Q: The target is a lipocalin-like domain-containing protein from the Chryseobacterium group: MKTITNSLIAGLFLSSLFCFSQETTNPLANTQWKGVASIPTPAEVIFRFNTDDLDLLYQGNVIEKMKYSFTDQGTLKLVKIEGNSPCDSKDEGLYKYQIANDTLTFIIMNDNCGERQAAFDGNGYKKVVAGMAE

The starting antibody Fv, numbered sequentially along each chain, is: VH: EVQLVESGGGLMRPGGSLKLSCAASGFTFSDYKMSWVRQTPEKRLEWVAYISDDGNIIYYADTEKGRFTISRDNAKNTLYLQLSSLKIEDTAMYYCVRVSNDKYYTYYWGQGTSVTVSS VL: DIKMTQSPSSMYASLGERVTFTCKASQDVINGLSWFQQRPGKSPKTLIYRISNLDDGVPSRFSGSGSGQDYSLTISSLEYEDMGVYFCLQNLVKPSTFGGGTKLELK

The two are predicted to dock like this:
Amino acid sequence: MKTITNSLIAGLFLSSLFCFSQETTNPLANTQWKGVASIPTPAEVIFRFNTDDLDLLYQGNVIEKMKYSFTDQGTLKLVKIEGNSPCDSKDEGLYKYQIANDTLTFIIMNDNCGERQAAFDGNGYKKVVAGMAE
Amino acid sequence: EVQLVESGGGLMRPGGSLKLSCAASGFTFSDYKMSWVRQTPEKRLEWVAYISDDGNIIYYADTEKGRFTISRDNAKNTLYLQLSSLKIEDTAMYYCVRVSNDKYYTYYWGQGTSVTVSS
Amino acid sequence: DIKMTQSPSSMYASLGERVTFTCKASQDVINGLSWFQQRPGKSPKTLIYRISNLDDGVPSRFSGSGSGQDYSLTISSLEYEDMGVYFCLQNLVKPSTFGGGTKLELK
């Protein structure tokens, strides 16, 4: 009991310190993800997540800019800022996302914009080799 | 009835400044993105500037960056283009252009205002 | 910048004739392609947006098609009011860029 208590106390201190240093933050911020998206035909794109907006790039050009945020359940919320899609900038798109093995995937929950749904319904996007920043 | 009425054009010397205005009516101005497009004497159309509905996103043509400023006043239903450091090559008919709301990317063109730059 | 090329710069056609305008982009513009008509002495008027969608009030004799770098505007049966200059525009990326235009004149 005392030996387990000593290991438990050390583990609790490390766990407590580790837990307090962890934040529920934006894991997508300052990341880029490359793959094939339907826009509306299959094409290679990059999803570039900035601090609070998201660019869809095609052949090095931004073709759509969106505001992104997270619901209290961690669901990705998208609102069009600018671009040539028919999406209404007042409509919110809701997507679950998953990051595994440097691959980002989306799962639609609710979105009235069919072209945005198609663009996010790819087979996964590989993380672009990060620059010097995190 | 949708109307876009440009004004403020005129004859200028190189290096001068001029402010164009576009009075909008017949639609909810604050819901629409806006552009300025010019037509040269050779009849070529050249995109000049673009401004989002809330005014927070602005784009300029590369050759016009730094010399021209697009702005809007949603309370007055007015779009502006400030032309500075005018060159002879800026001679054109300047059109105010309403860019559709997000669902329908279409363009509605004003009547134009003429800018002539000559020495 | 994406360069838009229209050729020829002018063409002649007879009333009732089928007329096709072409526009070539320097890269794929996906669905960011519009067509405009400018009648003599008038402002440009939108005909087609997003490759093939007719703007409100545009007659059904107009149609648009294309993909990738190659796009067309067709008038199925030419009418007198169709005389003017036809421009294409890419608005996929900024800066938006216009083609040089094709003037249509009655034969």

A: All structures and effects on binding here are computed, not measured, and reflect how a structure prediction model judges the interface.

Q: What happens with light G32->Q and light L92->R?

A: The variant ranks far lower. Light G32 in CDR-L1 grazes target N84, while light L92 in CDR-L3 rests against target I63. The mutant has no reliable placement, so crowding and a charge beside isoleucine are only possible explanations.

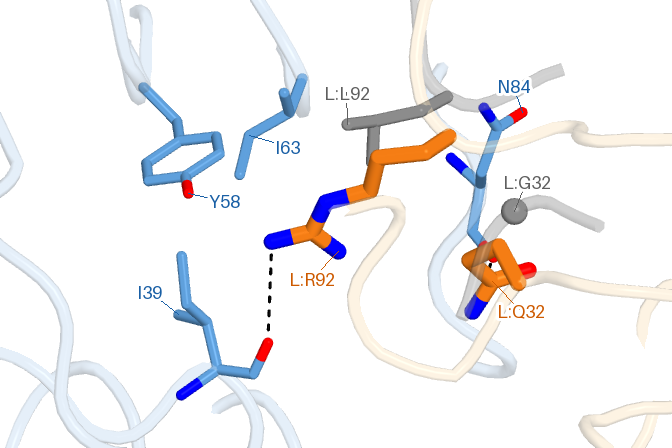
Light L92->R and G32->Q near target I39, Y58, I63 and N84, with old side chains gray, new ones orange and target residues blue. These views use one predicted model apiece and draw its polar contacts as dashes; only those that persist from model to model count as bonds in the text.

Q: What about heavy D102->R with light I30->Y?

A: The predicted effect is strongly negative. Heavy D102 in CDR-H3 hydrogen-bonds to target S89 but lies near the like-charged D88, and light I30 nestles against target I39 and Y58. Arginine might seem to suit D88, yet the model finds no convincing complex, leaving the cause open.

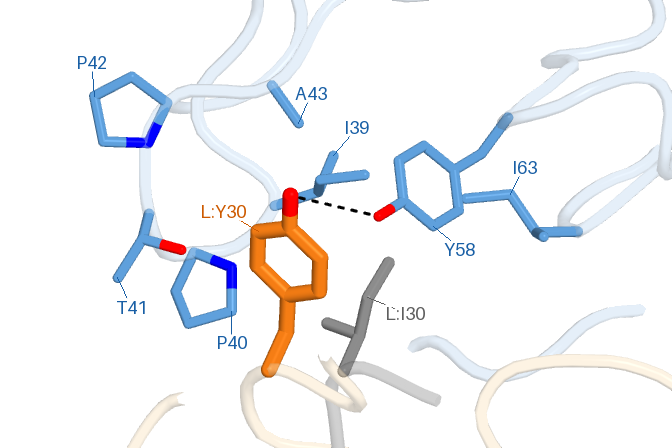
Light I30->Y near target I39, P40, Y58 and I63.

Q: And heavy K103->R and Y104->K, with light N31->Y and N91->D?

A: This ranks higher and becomes the current lead. Light N31 offered a backbone hydrogen bond to target N84; tyrosine spreads over target P40, N84, S85 and P86, and aromatic rings suit proline surfaces. Light D91 turns a faint contact with target N84 into a hydrogen bond. Heavy 103 stays peripheral, and heavy 104 has no lasting contact. Light R50 also trades its salt bridge to target E115 for a bond to the S85 backbone, near the like-charged K80. The better grip on this loop may explain the gain, though no mutation is isolated.

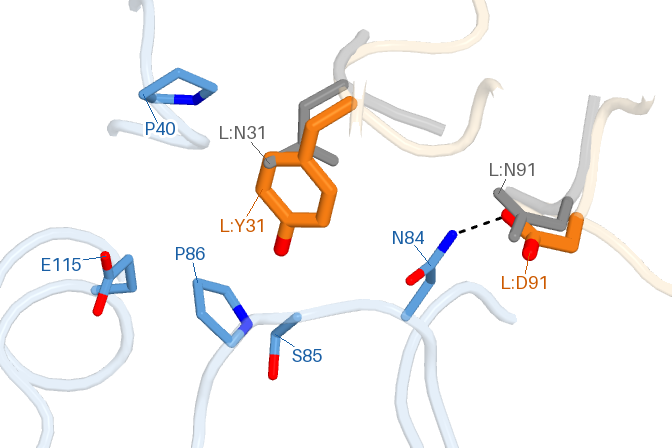
Light N31->Y and N91->D with target P40, N84, S85, P86 and E115.

Q: How do heavy N101->D and R103->D fare with light L92->F and K94->Y?

A: They are predicted to impair binding severely, and no trustworthy arrangement emerges. Light K94 gives up its salt bridge to target E82, and the leucine against target I63 is enlarged. Heavy 101 and 103, previously in loose contact, become acidic beside a loop carrying target D88 and D91, which could cause repulsion.

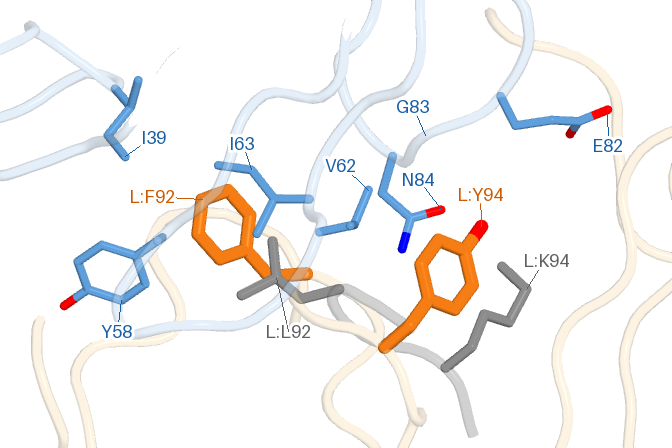
Light L92->F and K94->Y near target Y58, I63 and E82.

Q: What if light I30->Y comes with heavy D31->S?

A: By the score it is far inferior, with no dependable placement. Heavy D31 has no consistent contact in the current lead. Both variants with light Y30 fare badly, suggesting that tyrosine fits poorly against target I39 and Y58.

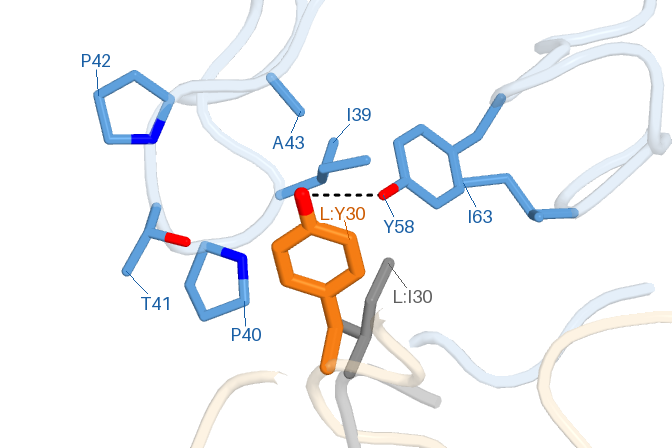
Light I30->Y beside target I39, Y58 and neighboring residues.

Q: What do light D28->Y and R50->T do?

A: The pair ranks lower. Light Y28 leans on target Y58, which aspartate only brushed. However, light R50 in CDR-L2 bonded to the backbone of target N84 and S85 and covered P86, and threonine keeps none of this. Heavy K33 also leaves target E82. Losing arginine's reach probably outweighs the aromatic contact.

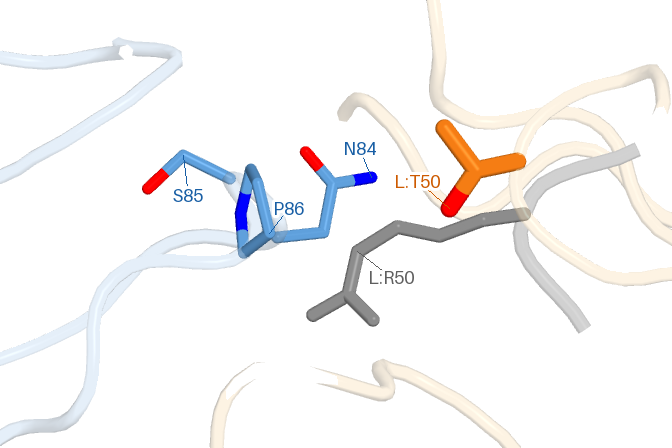
Light R50->T with target N84, S85 and P86.

Q: And heavy D102->P with light R50->S?

A: These are predicted to be very damaging. Proline sits more closely against target D88, but serine loses light R50's hold on the target N84 to P86 stretch, and light Y31 slips off target P86. Proline may also constrain CDR-H3 unhelpfully.

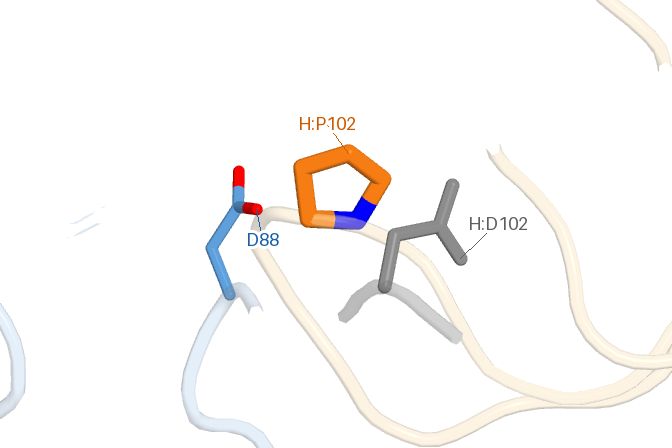
Heavy D102->P beside target D88.

Q: How about heavy Y59->D with light Y31->H?

A: The predicted effect is negative. Heavy 59 in CDR-H2, previously without a stable contact, now puts a negative charge near target E82. Light H31 only skims target I39, P40 and N84, losing tyrosine's broad coverage. Either could contribute, despite a new salt bridge from heavy R103 to target D91.

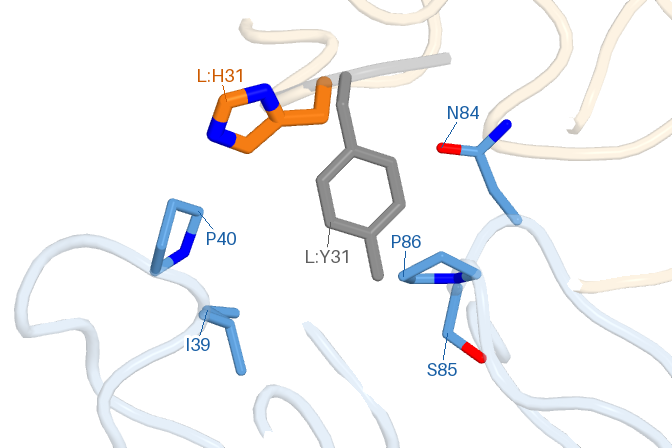
Light Y31->H with target I39, P40, N84, S85 and P86.

Q: What comes of light L33->F and L92->F?

A: The variant ranks much lower. Light 33 loses a marginal contact with target N84, while light F92 keeps target I63 and adds Y58. These contacts do not explain the drop.

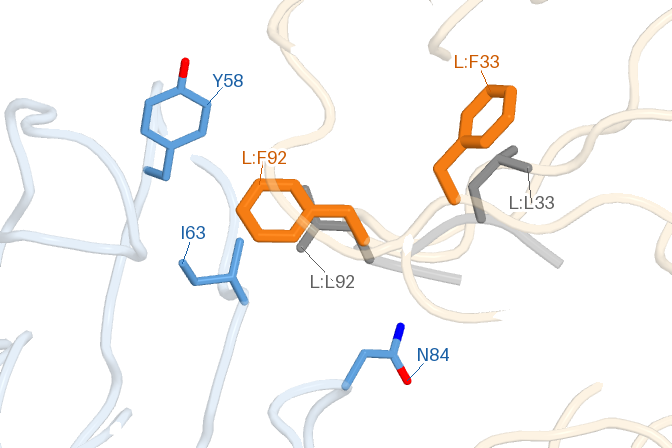
Light L92->F and L33->F with target Y58, I63 and N84.

Q: And light L92->F with heavy R103->D?

A: It is greatly inferior by the score, and the complex is too uncertain to interpret. Aspartate might repel target D91, which heavy R103 approached. Every replacement of light L92 accompanies a large drop, hinting that target I63 prefers leucine, though none is tested alone.

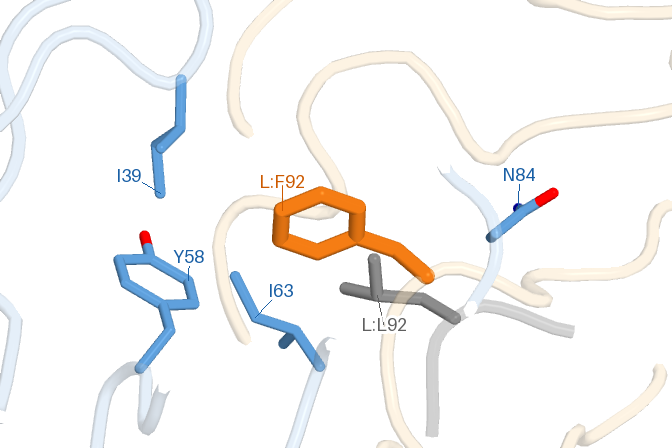
Light L92->F near target I39, Y58, I63 and N84.

Q: What about heavy V99->I with light I30->L?

A: They are predicted to improve binding, and this becomes the current lead. Heavy 99 stays off the target, and light L30 keeps isoleucine's hydrophobic contacts with target I39 and Y58. Heavy R103 gains hydrogen bonds through its backbone to target P86 and D88, so the benefit may come from subtle loop repositioning.

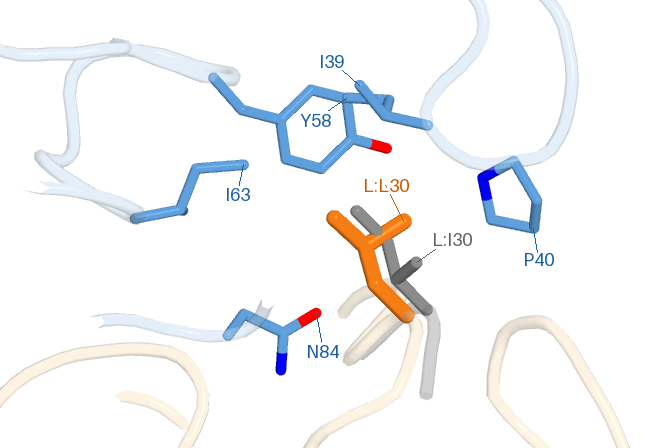
Light I30->L with target I39, P40, Y58, I63 and N84.

Q: What follows from heavy Y50->H and D102->G, with light Y31->F and R50->K?

A: The combination ranks lower. Heavy H50 preserves the hydrogen bond to target E82. Glycine removes the charge near target D88, but also the bond to S89. Light F31 still covers target P40 and N84, shifting from P86 to S85, while light K50 holds N84 but releases S85 and P86. A looser hold on this loop is a plausible cause.

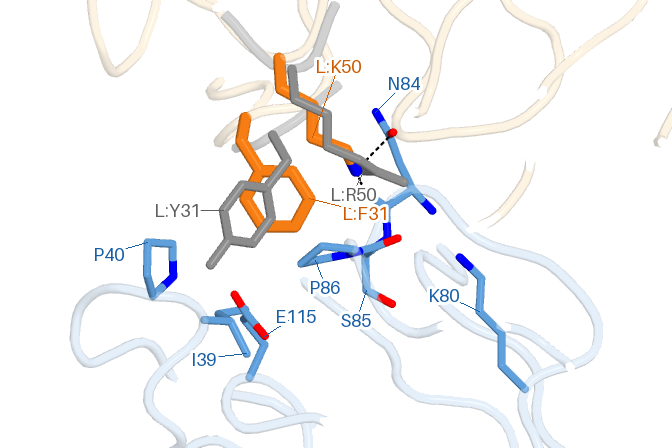
Light Y31->F and R50->K near target P40, N84, S85 and P86.

Q: And heavy R103->Y with light L30->H, Y31->T and G32->V?

A: Binding is predicted to be impaired. Heavy Y103 exchanges a salt bridge with target E115 for a hydrogen bond to D91 and contacts around C87 and C113. Light H30 adds bonds to target T41 and Y58, but light T31 loses the ring's coverage and light V32 makes only glancing contacts. The antibody shifts, making blame hard to assign.

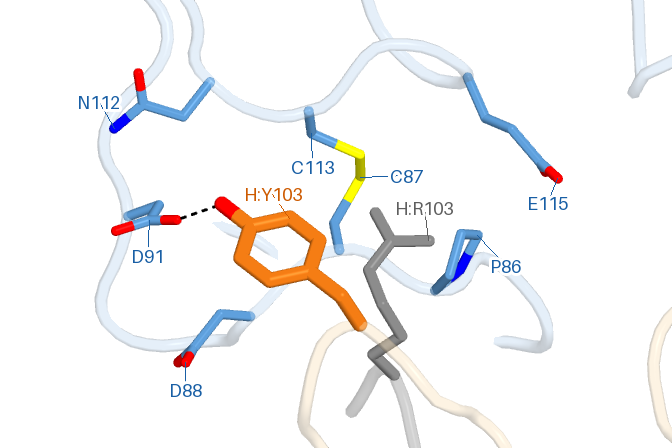
Heavy R103->Y near target P86, C87, D91, C113 and E115.

Q: How do heavy K33->V and light S96->Y fare?

A: The predicted effect is strongly positive, making this the current lead. Heavy K33 in CDR-H1 loses its bond to the target I81 backbone, and neither new residue makes lasting target contact. Instead, heavy D31 forms a salt bridge with target K90, heavy N101 bonds to the backbone of target I81 and S89, and heavy D102 no longer crowds the charge of target D88. The mutations probably act indirectly, by letting neighboring loops settle.

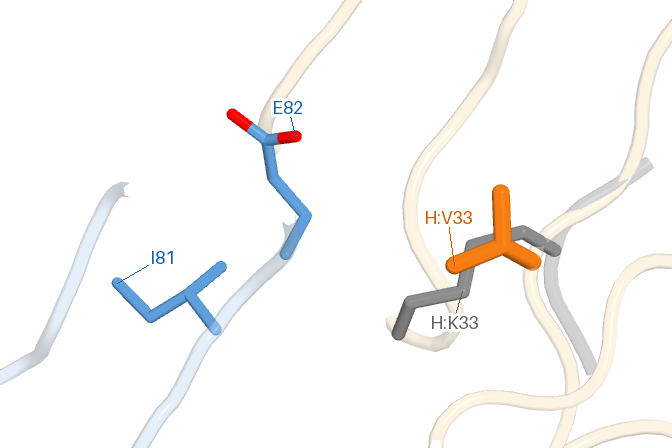
Heavy K33->V near target I81 and E82.

Q: What about heavy R103->Y with heavy Y105->L?

A: This is inferior by the score. Heavy Y103 only brushes the target loop, giving up arginine's bond to the P86 backbone and its E115 salt bridge. Heavy L105 keeps target N84 but loses G83. The bridge from heavy D31 to target K90 also disappears, suggesting a wider disturbance.

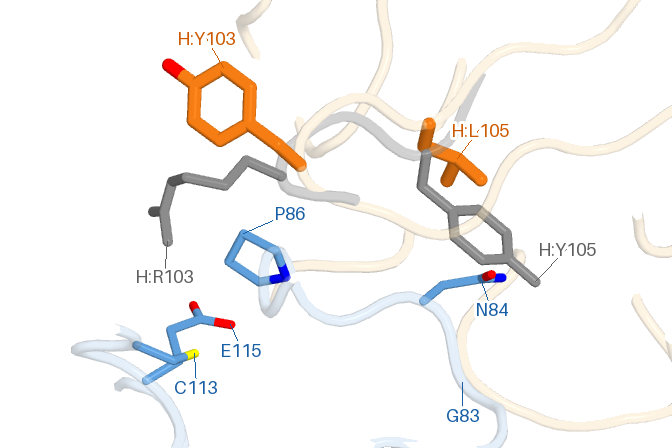
Heavy R103->Y and Y105->L near target G83, N84, P86 and E115.

Q: And light L30->W with light D91->R?

A: The pair is predicted to be highly damaging. Tryptophan retains target I39 and Y58 and adds P40, but arginine loses light D91's hydrogen bonds to target N84. Heavy Y59 and N101 also lose bonds to target E82 and K80, respectively. Both larger side chains may disrupt the fit.

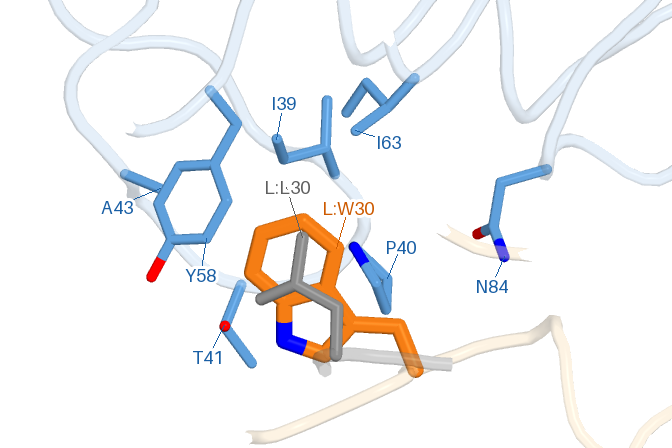
Light L30->W near target I39, P40 and Y58.

Q: What happens with light D28->Y and V93->D?

A: It ranks far lower. Light Y28 remains at the fringe of target Y58, and light D93 adds a hydrogen bond to target N61, which valine simply rested against. Light Y31 leaves target N84 and heavy Y105 leaves G83, so the new bond may come at the expense of that loop.

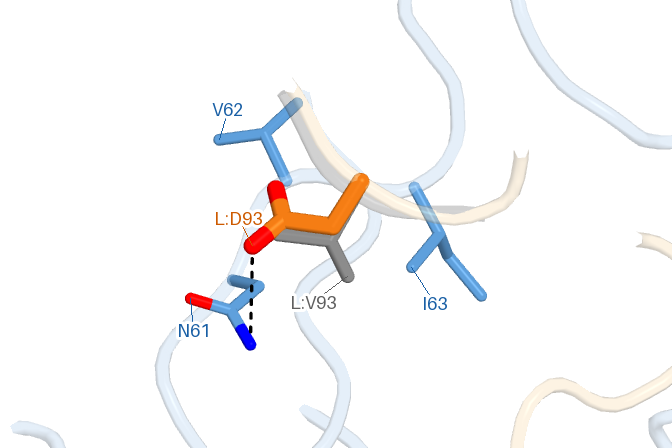
Light V93->D with target N61, V62 and I63.

Q: Which design ranks highest overall?

A: It is the lead carrying heavy K33->V, V99->I, K103->R and Y104->K, with light I30->L, N31->Y, N91->D and S96->Y. It ranks far above the start, with a confidently predicted interface: VH: EVQLVESGGGLMRPGGSLKLSCAASGFTFSDYVMSWVRQTPEKRLEWVAYISDDGNIIYYADTEKGRFTISRDNAKNTLYLQLSSLKIEDTAMYYCVRISNDRKYTYYWGQGTSVTVSS VL: DIKMTQSPSSMYASLGERVTFTCKASQDVLYGLSWFQQRPGKSPKTLIYRISNLDDGVPSRFSGSGSGQDYSLTISSLEYEDMGVYFCLQDLVKPYTFGGGTKLELK

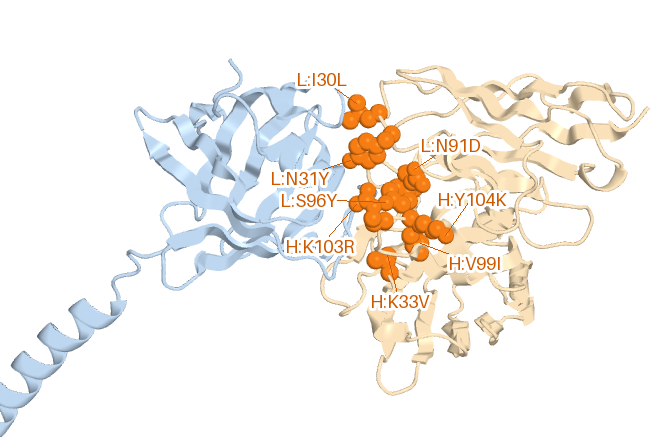
The final complex, with the target pale blue, the antibody pale orange and side chains that differ from the start as orange spheres.

Q: What does this target want from a binder?

A: The predictions favor a close hold on the target stretch from K80 to K90. Target N84 takes hydrogen bonds from light D91 and the long light R50, with tyrosines at light 31 and heavy 105 alongside. Heavy N101 supplies polar contacts to target K80, I81 and S89. Target E82 suits donors at heavy Y50 and Y59 and a positive charge at light K94, while heavy R103 and D31 complement target E115 and K90.

Target I39, Y58 and I63 favor medium aliphatic side chains, leucines at light 30 and 92, with light V93 beside target N61. Heavy V33 and light Y96 are favored together, apparently as indirect support.

Since mutations always come in groups, the cautions are inferences: avoid aromatics at light 28, 30 and 92, shortening light R50, replacing light Y31, and acids at heavy 59 or 103. An added contact often fails to raise the ranking, particularly when the hold around target N84 loosens.